Side-chain replacements in a minibinder against a Halomonas phage tail assembly protein

A tyrosine lies among leucine, valine and methionine side chains on the helical surface of the target, a phage tail assembly protein from Halomonas. The binder, 81 residues long, lays its first helix across this surface and meets the target's C-terminal region with its third. All structures and outcomes here are model predictions, not experimental measurements.

Target sequence: MAEILNLDDLNNVLKQFKFQGSVYDICEISLGDFIALTAEQKTMEAKSKAGGITEAELVESYRRNVMRMIPTITADVLDKMTMRQVKTLLDFINAAALEEQLDEDQAKK

Starting binder sequence: SEEERAEFFADLLEALMNFFINQFVIFAIREIRREAEEEEEEDEEEIIEAILRLLEEAMKRYPDQREYLQRLYDRYRRRAQ

Predicted complex (target, then binder):
């Protein structure tokens, strides 16, 4: 007898945004990406203190981490955003994850 | 302009650092909640106090993100009341 666990039932869309007529889902980060994040943060923290982070490194980190949260977006689409849109999107992603956690906490009453 | 570009990249670095810390904190909060469920802890105020202690420790570890973490702490405390 075979049992099938559907892990897709555990995936949640945190928030959505629209860009150039398309709707994108912001999702929870995977375990593998979370582990990579810990190493990435340490590297960037060290480089920031030494003054060695280049603009290219910042853009690459932005692309990588946004794509971790938004599985269907591509770098080509991200590269079409203005500097203002980039900042707005990253702030929105940060707020969306926090607001989802706070909403879950309040629902557990 | 060169000043606008420099300001953008400074803002991008800050937002990325906030992004990393936000993910770490959310992971740890979820671990606090999971452990409380396994122990059948129903005292929400004790769970919130554990989360607030986590945020206080995070502010000590990541002093450059203290203002961000303080806002998170304040929002969490307010929404729990």
């Amino acid at each position: 007898m075979a049992e099938i666990l559907n892990l897709d039932d555990l995936n949640n869309v945190l928030k959505q945004f629209k860009f150039q007529g398309s709707v994108y889902d912001i999702c929870e980060i995977s375990l593998g990406d979370f582990i990579a994040l810990t190493a990435e943060q340490k590297t960037m923290e060290a480089k920031s203190k030494a003054g060695g982070i280049t603009e290219a490194e910042l853009v690459e980190s932005y692309r990588r981490n946004v794509m971790r949260m938004i599985p269907t977006i591509t770098a080509d689409v991200l590269d079409k955003m203005t500097m203002r849109q980039v900042k707005t999107l990253l702030d929105f992603i940060n707020a969306a994850a926090l607001e989802e956690q706070l909403d879950e906490d309040q629902a557990k009453k | 302009s060169e000043e606008e570009r420099a300001e953008f990249f400074a803002d991008l670095l800050e937002a990325l650092m906030n992004f990393f810390i936000n993910q770490f904190v959310i992971f740890a909060i979820r671990e606090i909640r999971r452990e409380a469920e396994e122990e059948e802890e129903e005292d929400e105020e004790e769970i919130i106090e554990a989360i607030l202690r986590l945020l206080e420790e995070a502010m000590k570890r990541y002093p450059d993100q203290r203002e961000y973490l303080q806002r998170l702490y304040d929002r969490y405390r307010r929404r729990a009341q």

Every replacement is in the binder. Each mutant is built on and compared with the template, the best design up to that point.

The mutant A15S/N22T/Y62W ranks better than the starting design. In helix 1, S15 keeps alanine's packing on target L90 and backbone hydrogen bond to N94, and adds hydrogen bonds to target K87 and D91. A small hydroxyl plausibly suits this polar border. T22 trades a hydrogen bond to the target N94 backbone for packing on L98, while W62, in a binder loop, only grazes the target. Their shares of the gain cannot be separated, and all three enter the template.

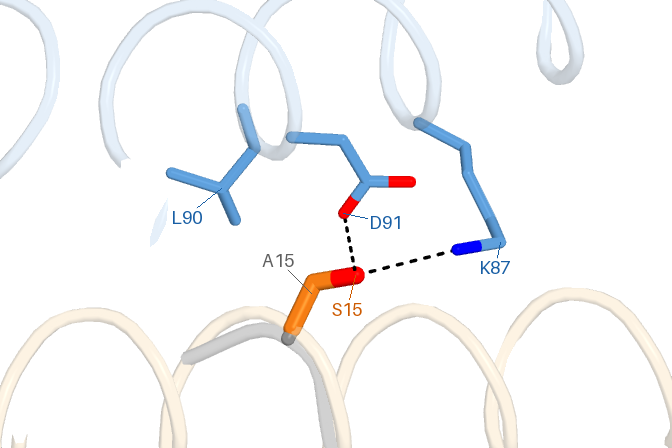
A15S beside target K87, L90 and D91, with the old side chain gray, the new one orange and target residues blue. These views use one predicted model apiece and draw its polar contacts as dashes; only those that persist from model to model count as bonds in the text.

With R5I/L13I/F19Y, all in helix 1, the modelled interaction gets much weaker. I5 loses arginine's salt bridge to target E55, and I13 keeps target L58 but no longer reaches M44. Y19 hydrogen-bonds to the target N65 backbone, yet places a hydroxyl near the nonpolar target L37, M69 and I93. Any of these changes could be costly, and none is kept.

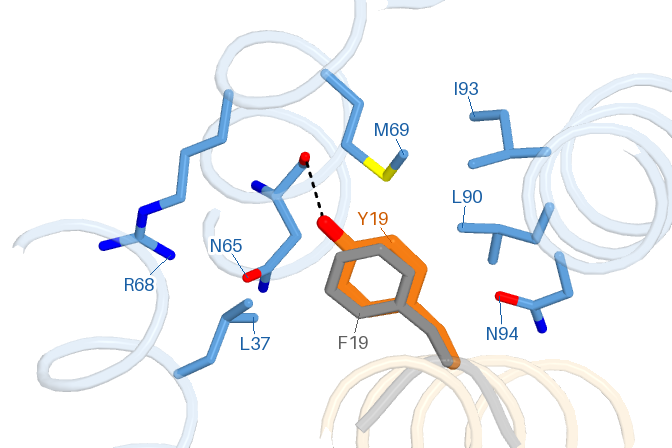
F19Y with target L37, N65, M69, L90 and I93.

L12F comes out behind in the prediction. The helix 1 leucine packs on target L58 and Y62, and phenylalanine extends this to V59, M83, V86 and L90. However, binder F8 loses target V86 and binder F9 loses target V59. The ring probably crowds its neighbours, so its wider reach brings no benefit. L12 stays.

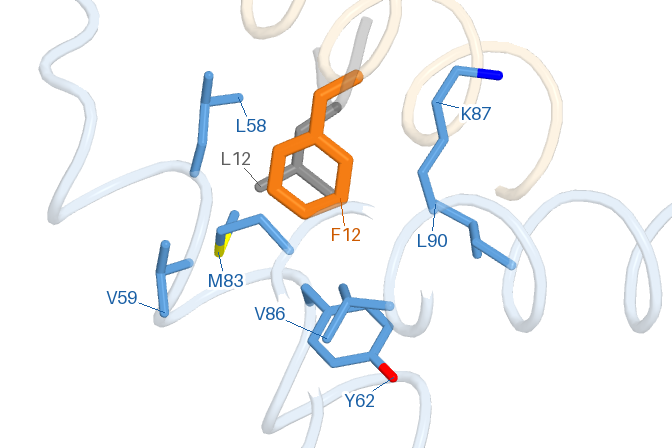
L12F among target L58, V59, Y62, M83, V86 and L90.

E3V/F24I, in helix 1, is superior by the score and becomes the template. Position 3 makes no lasting target contact in either form. I24 holds target T38 and Q41 but gives up the ring's contacts with F34 and L37, while binder M17 gains packing on target Q41 and M44. A smaller side chain may let the helix settle, although E3V could also contribute.

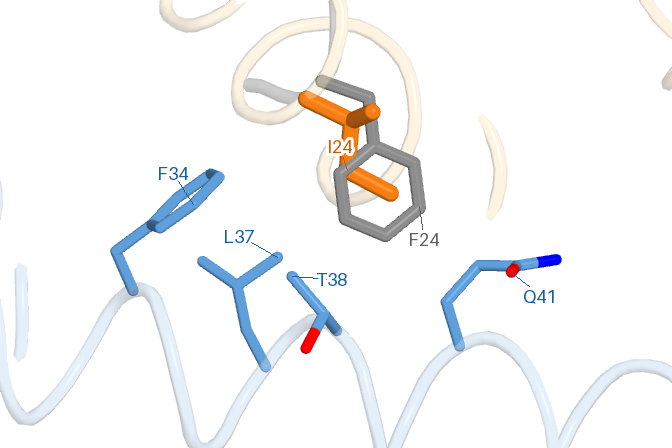
F24I beside target F34, L37, T38 and Q41.

The model finds L12I/I29F less likely to bind, and it is set aside. I12 keeps target L58 but exchanges Y62 for V86 and K87, and binder F8 again loses target V86. Farther along helix 1, F29 only brushes target Q101, against which isoleucine packs. Taken with L12F, this suggests that leucine's shape suits position 12, though I29F may share the blame.

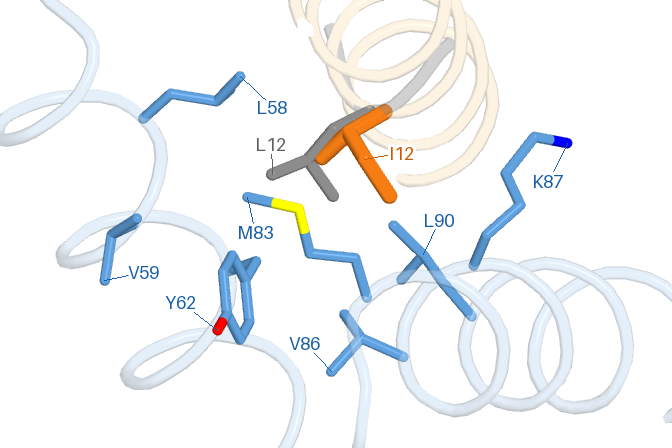
L12I with target L58, Y62, V86 and K87.

R79L ranks better and is carried forward. Near the end of helix 3, arginine packs on target D105 and Q106 and hydrogen-bonds to the D105 backbone. Leucine keeps the packing and forms a backbone hydrogen bond to target K109, which binder E44 and Q81 now also contact. Removing a positive charge near target K108 and K109 may help this end of the target draw closer.

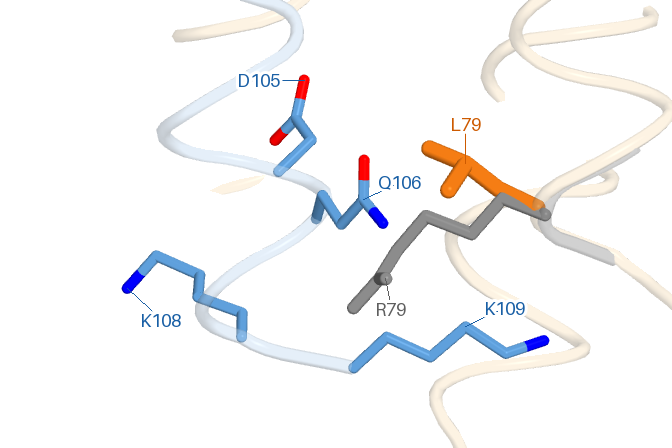
R79L beside target D105, Q106, K108 and K109.

R33W leaves the ranking essentially unchanged. The helix 1 arginine forms a salt bridge with target D105 and packs on K108. Tryptophan packs on both and hydrogen-bonds to D105, apparently an even exchange. The template retains R33.

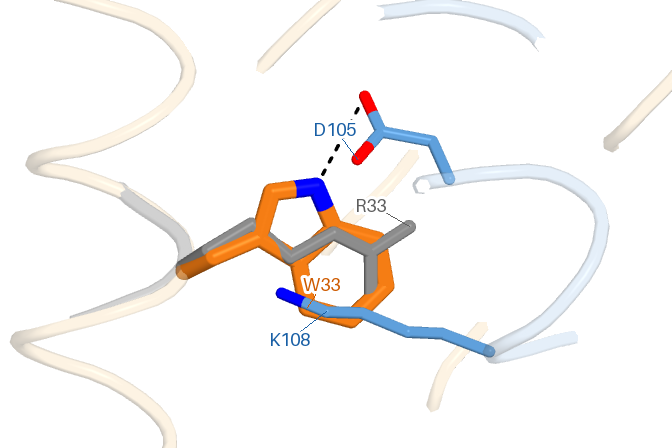
R33W with target D105 and K108.

For D11T/I24Y, the modelled interaction gets weaker. T11 packs on target K87 much as aspartate does. I24, which in the template rests on target L37, T38 and Q41, gives way to a tyrosine that merely skims F34, and binder L13 and M17 both lose target M44. Since phenylalanine does pack here, the hydroxyl may be the obstacle, but no mutant isolates it. Neither replacement is kept.

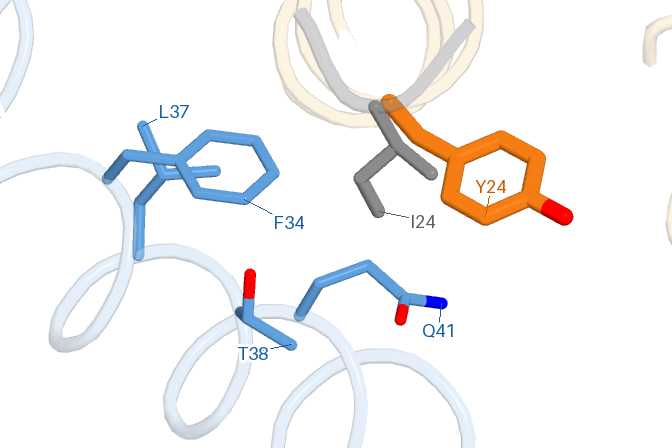
I24Y beside target F34, L37, T38 and Q41.

R5K/D11Y/I24Y falls far behind in the prediction and is discarded. K5 preserves the salt bridge to target E55, and Y24 again makes little contact. Y11 hydrogen-bonds to target D91 and the K87 backbone, while binder S15 loses its bonds to target D91 and N94. Competition between Y11 and S15 might compound the lost packing at position 24.

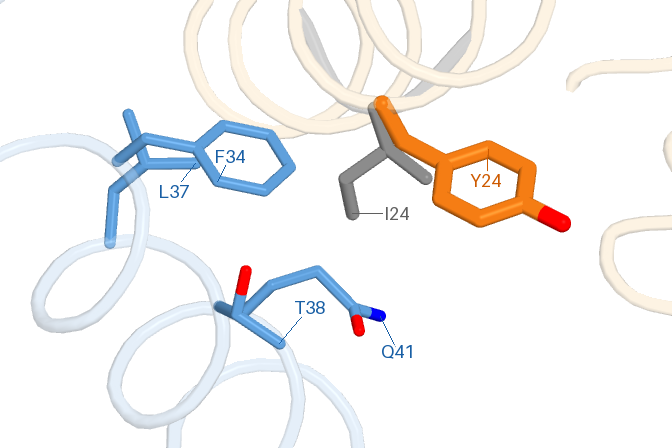
I24Y with target F34, L37, T38 and Q41.

R75E/Q81E is about level with the template by the score. In helix 3, E75 loses the salt bridge to target E99 but still packs on L102. At the binder's C-terminus, E81 loses the backbone hydrogen bond to target K109. Neither bond appears essential, and the template is unchanged.

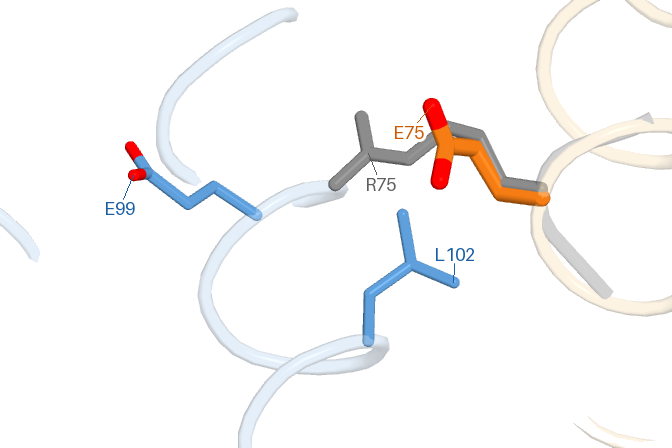
R75E beside target E99 and L102.

F27P/R33W/L79M is about as likely to bind as the template, by the model, and is not adopted. P27 still packs on target F34, and W33 repeats its earlier contacts. M79 preserves leucine's interactions and adds packing on target K109, suggesting that another nonpolar side chain can serve here. Proline usually disturbs a helix, and the contacts do not explain its tolerance.

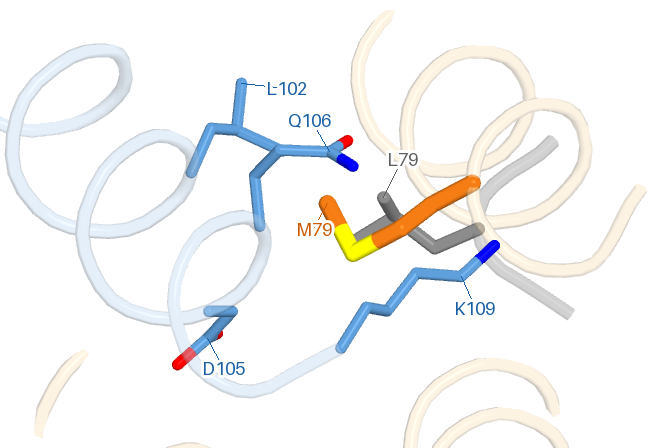
L79M with target D105, Q106 and K109.

Q81N makes no appreciable difference to the prediction. The shorter terminal residue loses the backbone hydrogen bond to target K109 and finds no stable partner, further evidence that this bond is dispensable. Q81 remains.

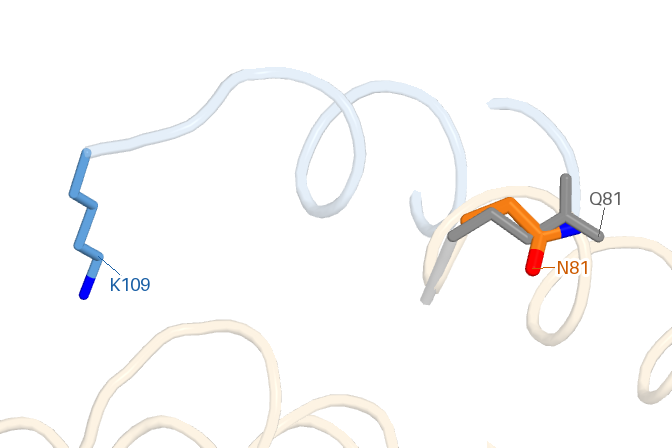
Q81N near target K109.

D11L/T22L/Y76K ranks far worse and is dropped. L11 still packs on target K87, while L22 shifts from target L98 to N94 and A97. In helix 3, K76 keeps tyrosine's packing on target L102 and D105, forms a salt bridge with D105 and hydrogen-bonds to the Q101 backbone. Meanwhile binder F8, F9 and L12 lose target V86, V59 and Y62, respectively. The new polar bonds seem unable to offset this loosened packing, whose cause cannot be assigned to one replacement.

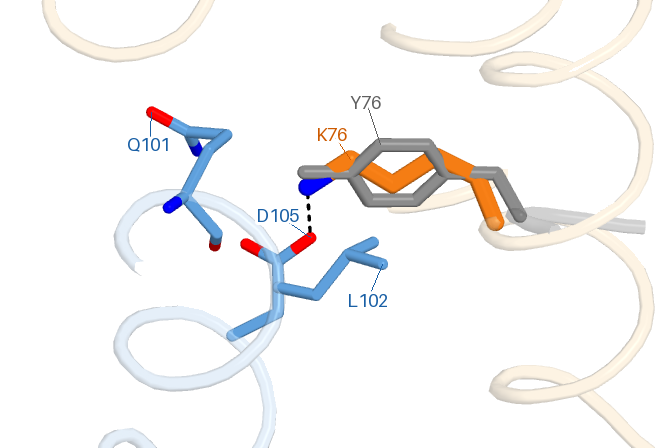
Y76K beside target Q101, L102 and D105.

Under F20Y, the modelled interaction holds roughly steady. The helix 1 ring still packs on target L37, E40, Q41 and M44, and tyrosine adds hydrogen bonds to E40, S61 and N65. Binder L13 and M17 lose target M44, however. That loss and the cost of stripping water from a hydroxyl may cancel the gain. F20 is retained.

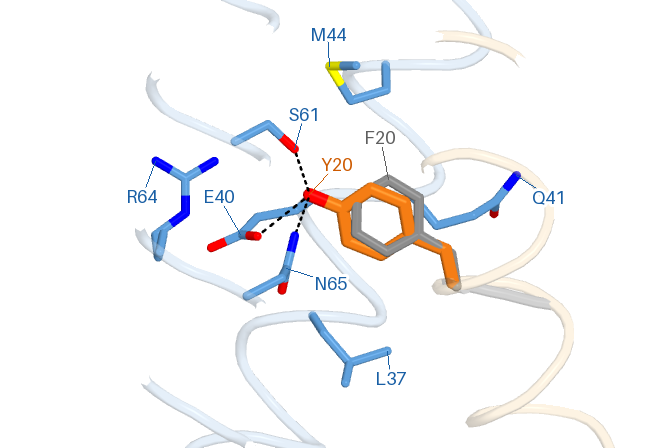
F20Y among target L37, E40, Q41, M44, S61 and N65.

R30H/R33Y/L79N is inferior by the score and is not kept. In helix 1, H30 retains the hydrogen bond to target Q101 but loses the salt bridge to E28, while Y33 behaves much like the tolerated tryptophan. N79 keeps the backbone bond to target K109 but no longer packs on D105 or Q106. Positions 30 and 79 are thus the likelier sources of the decline.

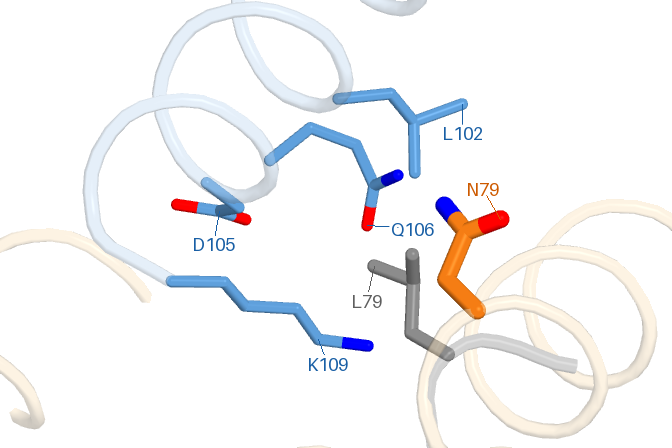
L79N with target D105, Q106 and K109.

R5F/Q23H/I29L, in helix 1, comes out neither ahead nor behind in the prediction. F5 abandons target E55 for packing on M83, and L29 largely loses target Q101. H23 keeps target L37 and M69 and also reaches target I29 and F34. Gains and losses may balance, and the template stands.

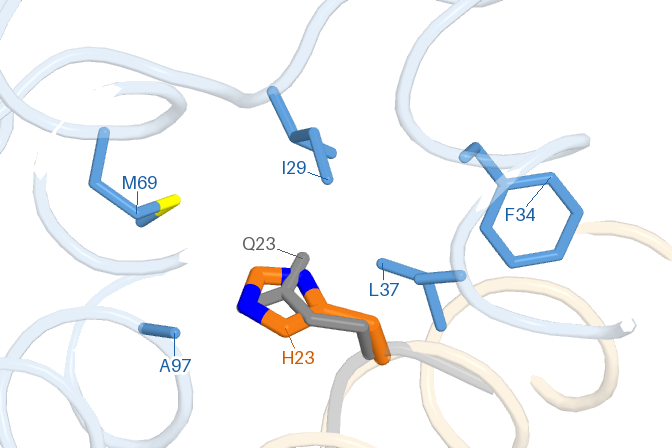
Q23H among target I29, F34, L37 and M69.

The best design overall carries E3V/A15S/N22T/F24I/Y62W/R79L. It ranks far better than the starting design, and its interface is predicted with confidence.

Final binder sequence: SEVERAEFFADLLESLMNFFITQIVIFAIREIRREAEEEEEEDEEEIIEAILRLLEEAMKRWPDQREYLQRLYDRYRRLAQ

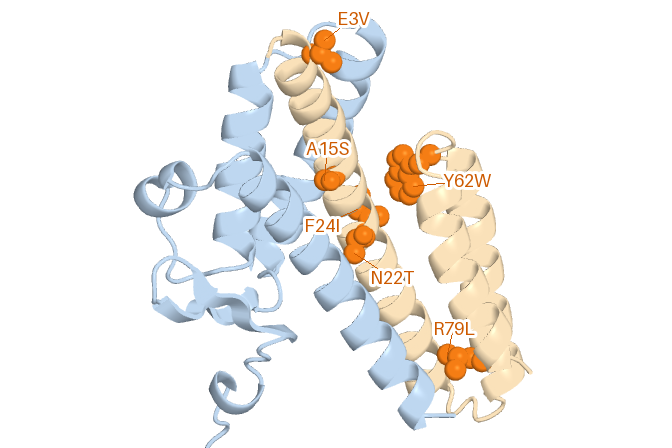
The final complex, with the target pale blue, the binder pale orange and side chains that differ from the start as orange spheres.

The predictions favor a closely fitted nonpolar face on helix 1. Binder F8, F9, L12, L13 and L16 cover the target patch around L58, Y62 and V86, while binder M17, F19, F20 and I24 cover the surface around target L37, Q41 and M44. Leucine is preferred at position 12 and a compact nonpolar residue at 24, and position 20 accepts phenylalanine or tyrosine. A small hydroxyl at 15 suits target K87 and D91, with threonine at 22 against target L98, although the support for 15, 22 and 24 comes from combined replacements.

On helix 3, the predictions favor leucine or perhaps methionine at 79, against target D105 and Q106, and give no reason to replace binder Y76 beside target L102. The salt bridges from binder positions 5, 33 and 75 and the hydrogen bond from 81 appear negotiable. Phenylalanine at 12 is disfavored and, less certainly, so are isoleucine at 12, tyrosine at 19 or 24 and asparagine at 79. Replacements that add contacts of their own while unseating neighbouring nonpolar side chains generally bring no predicted gain.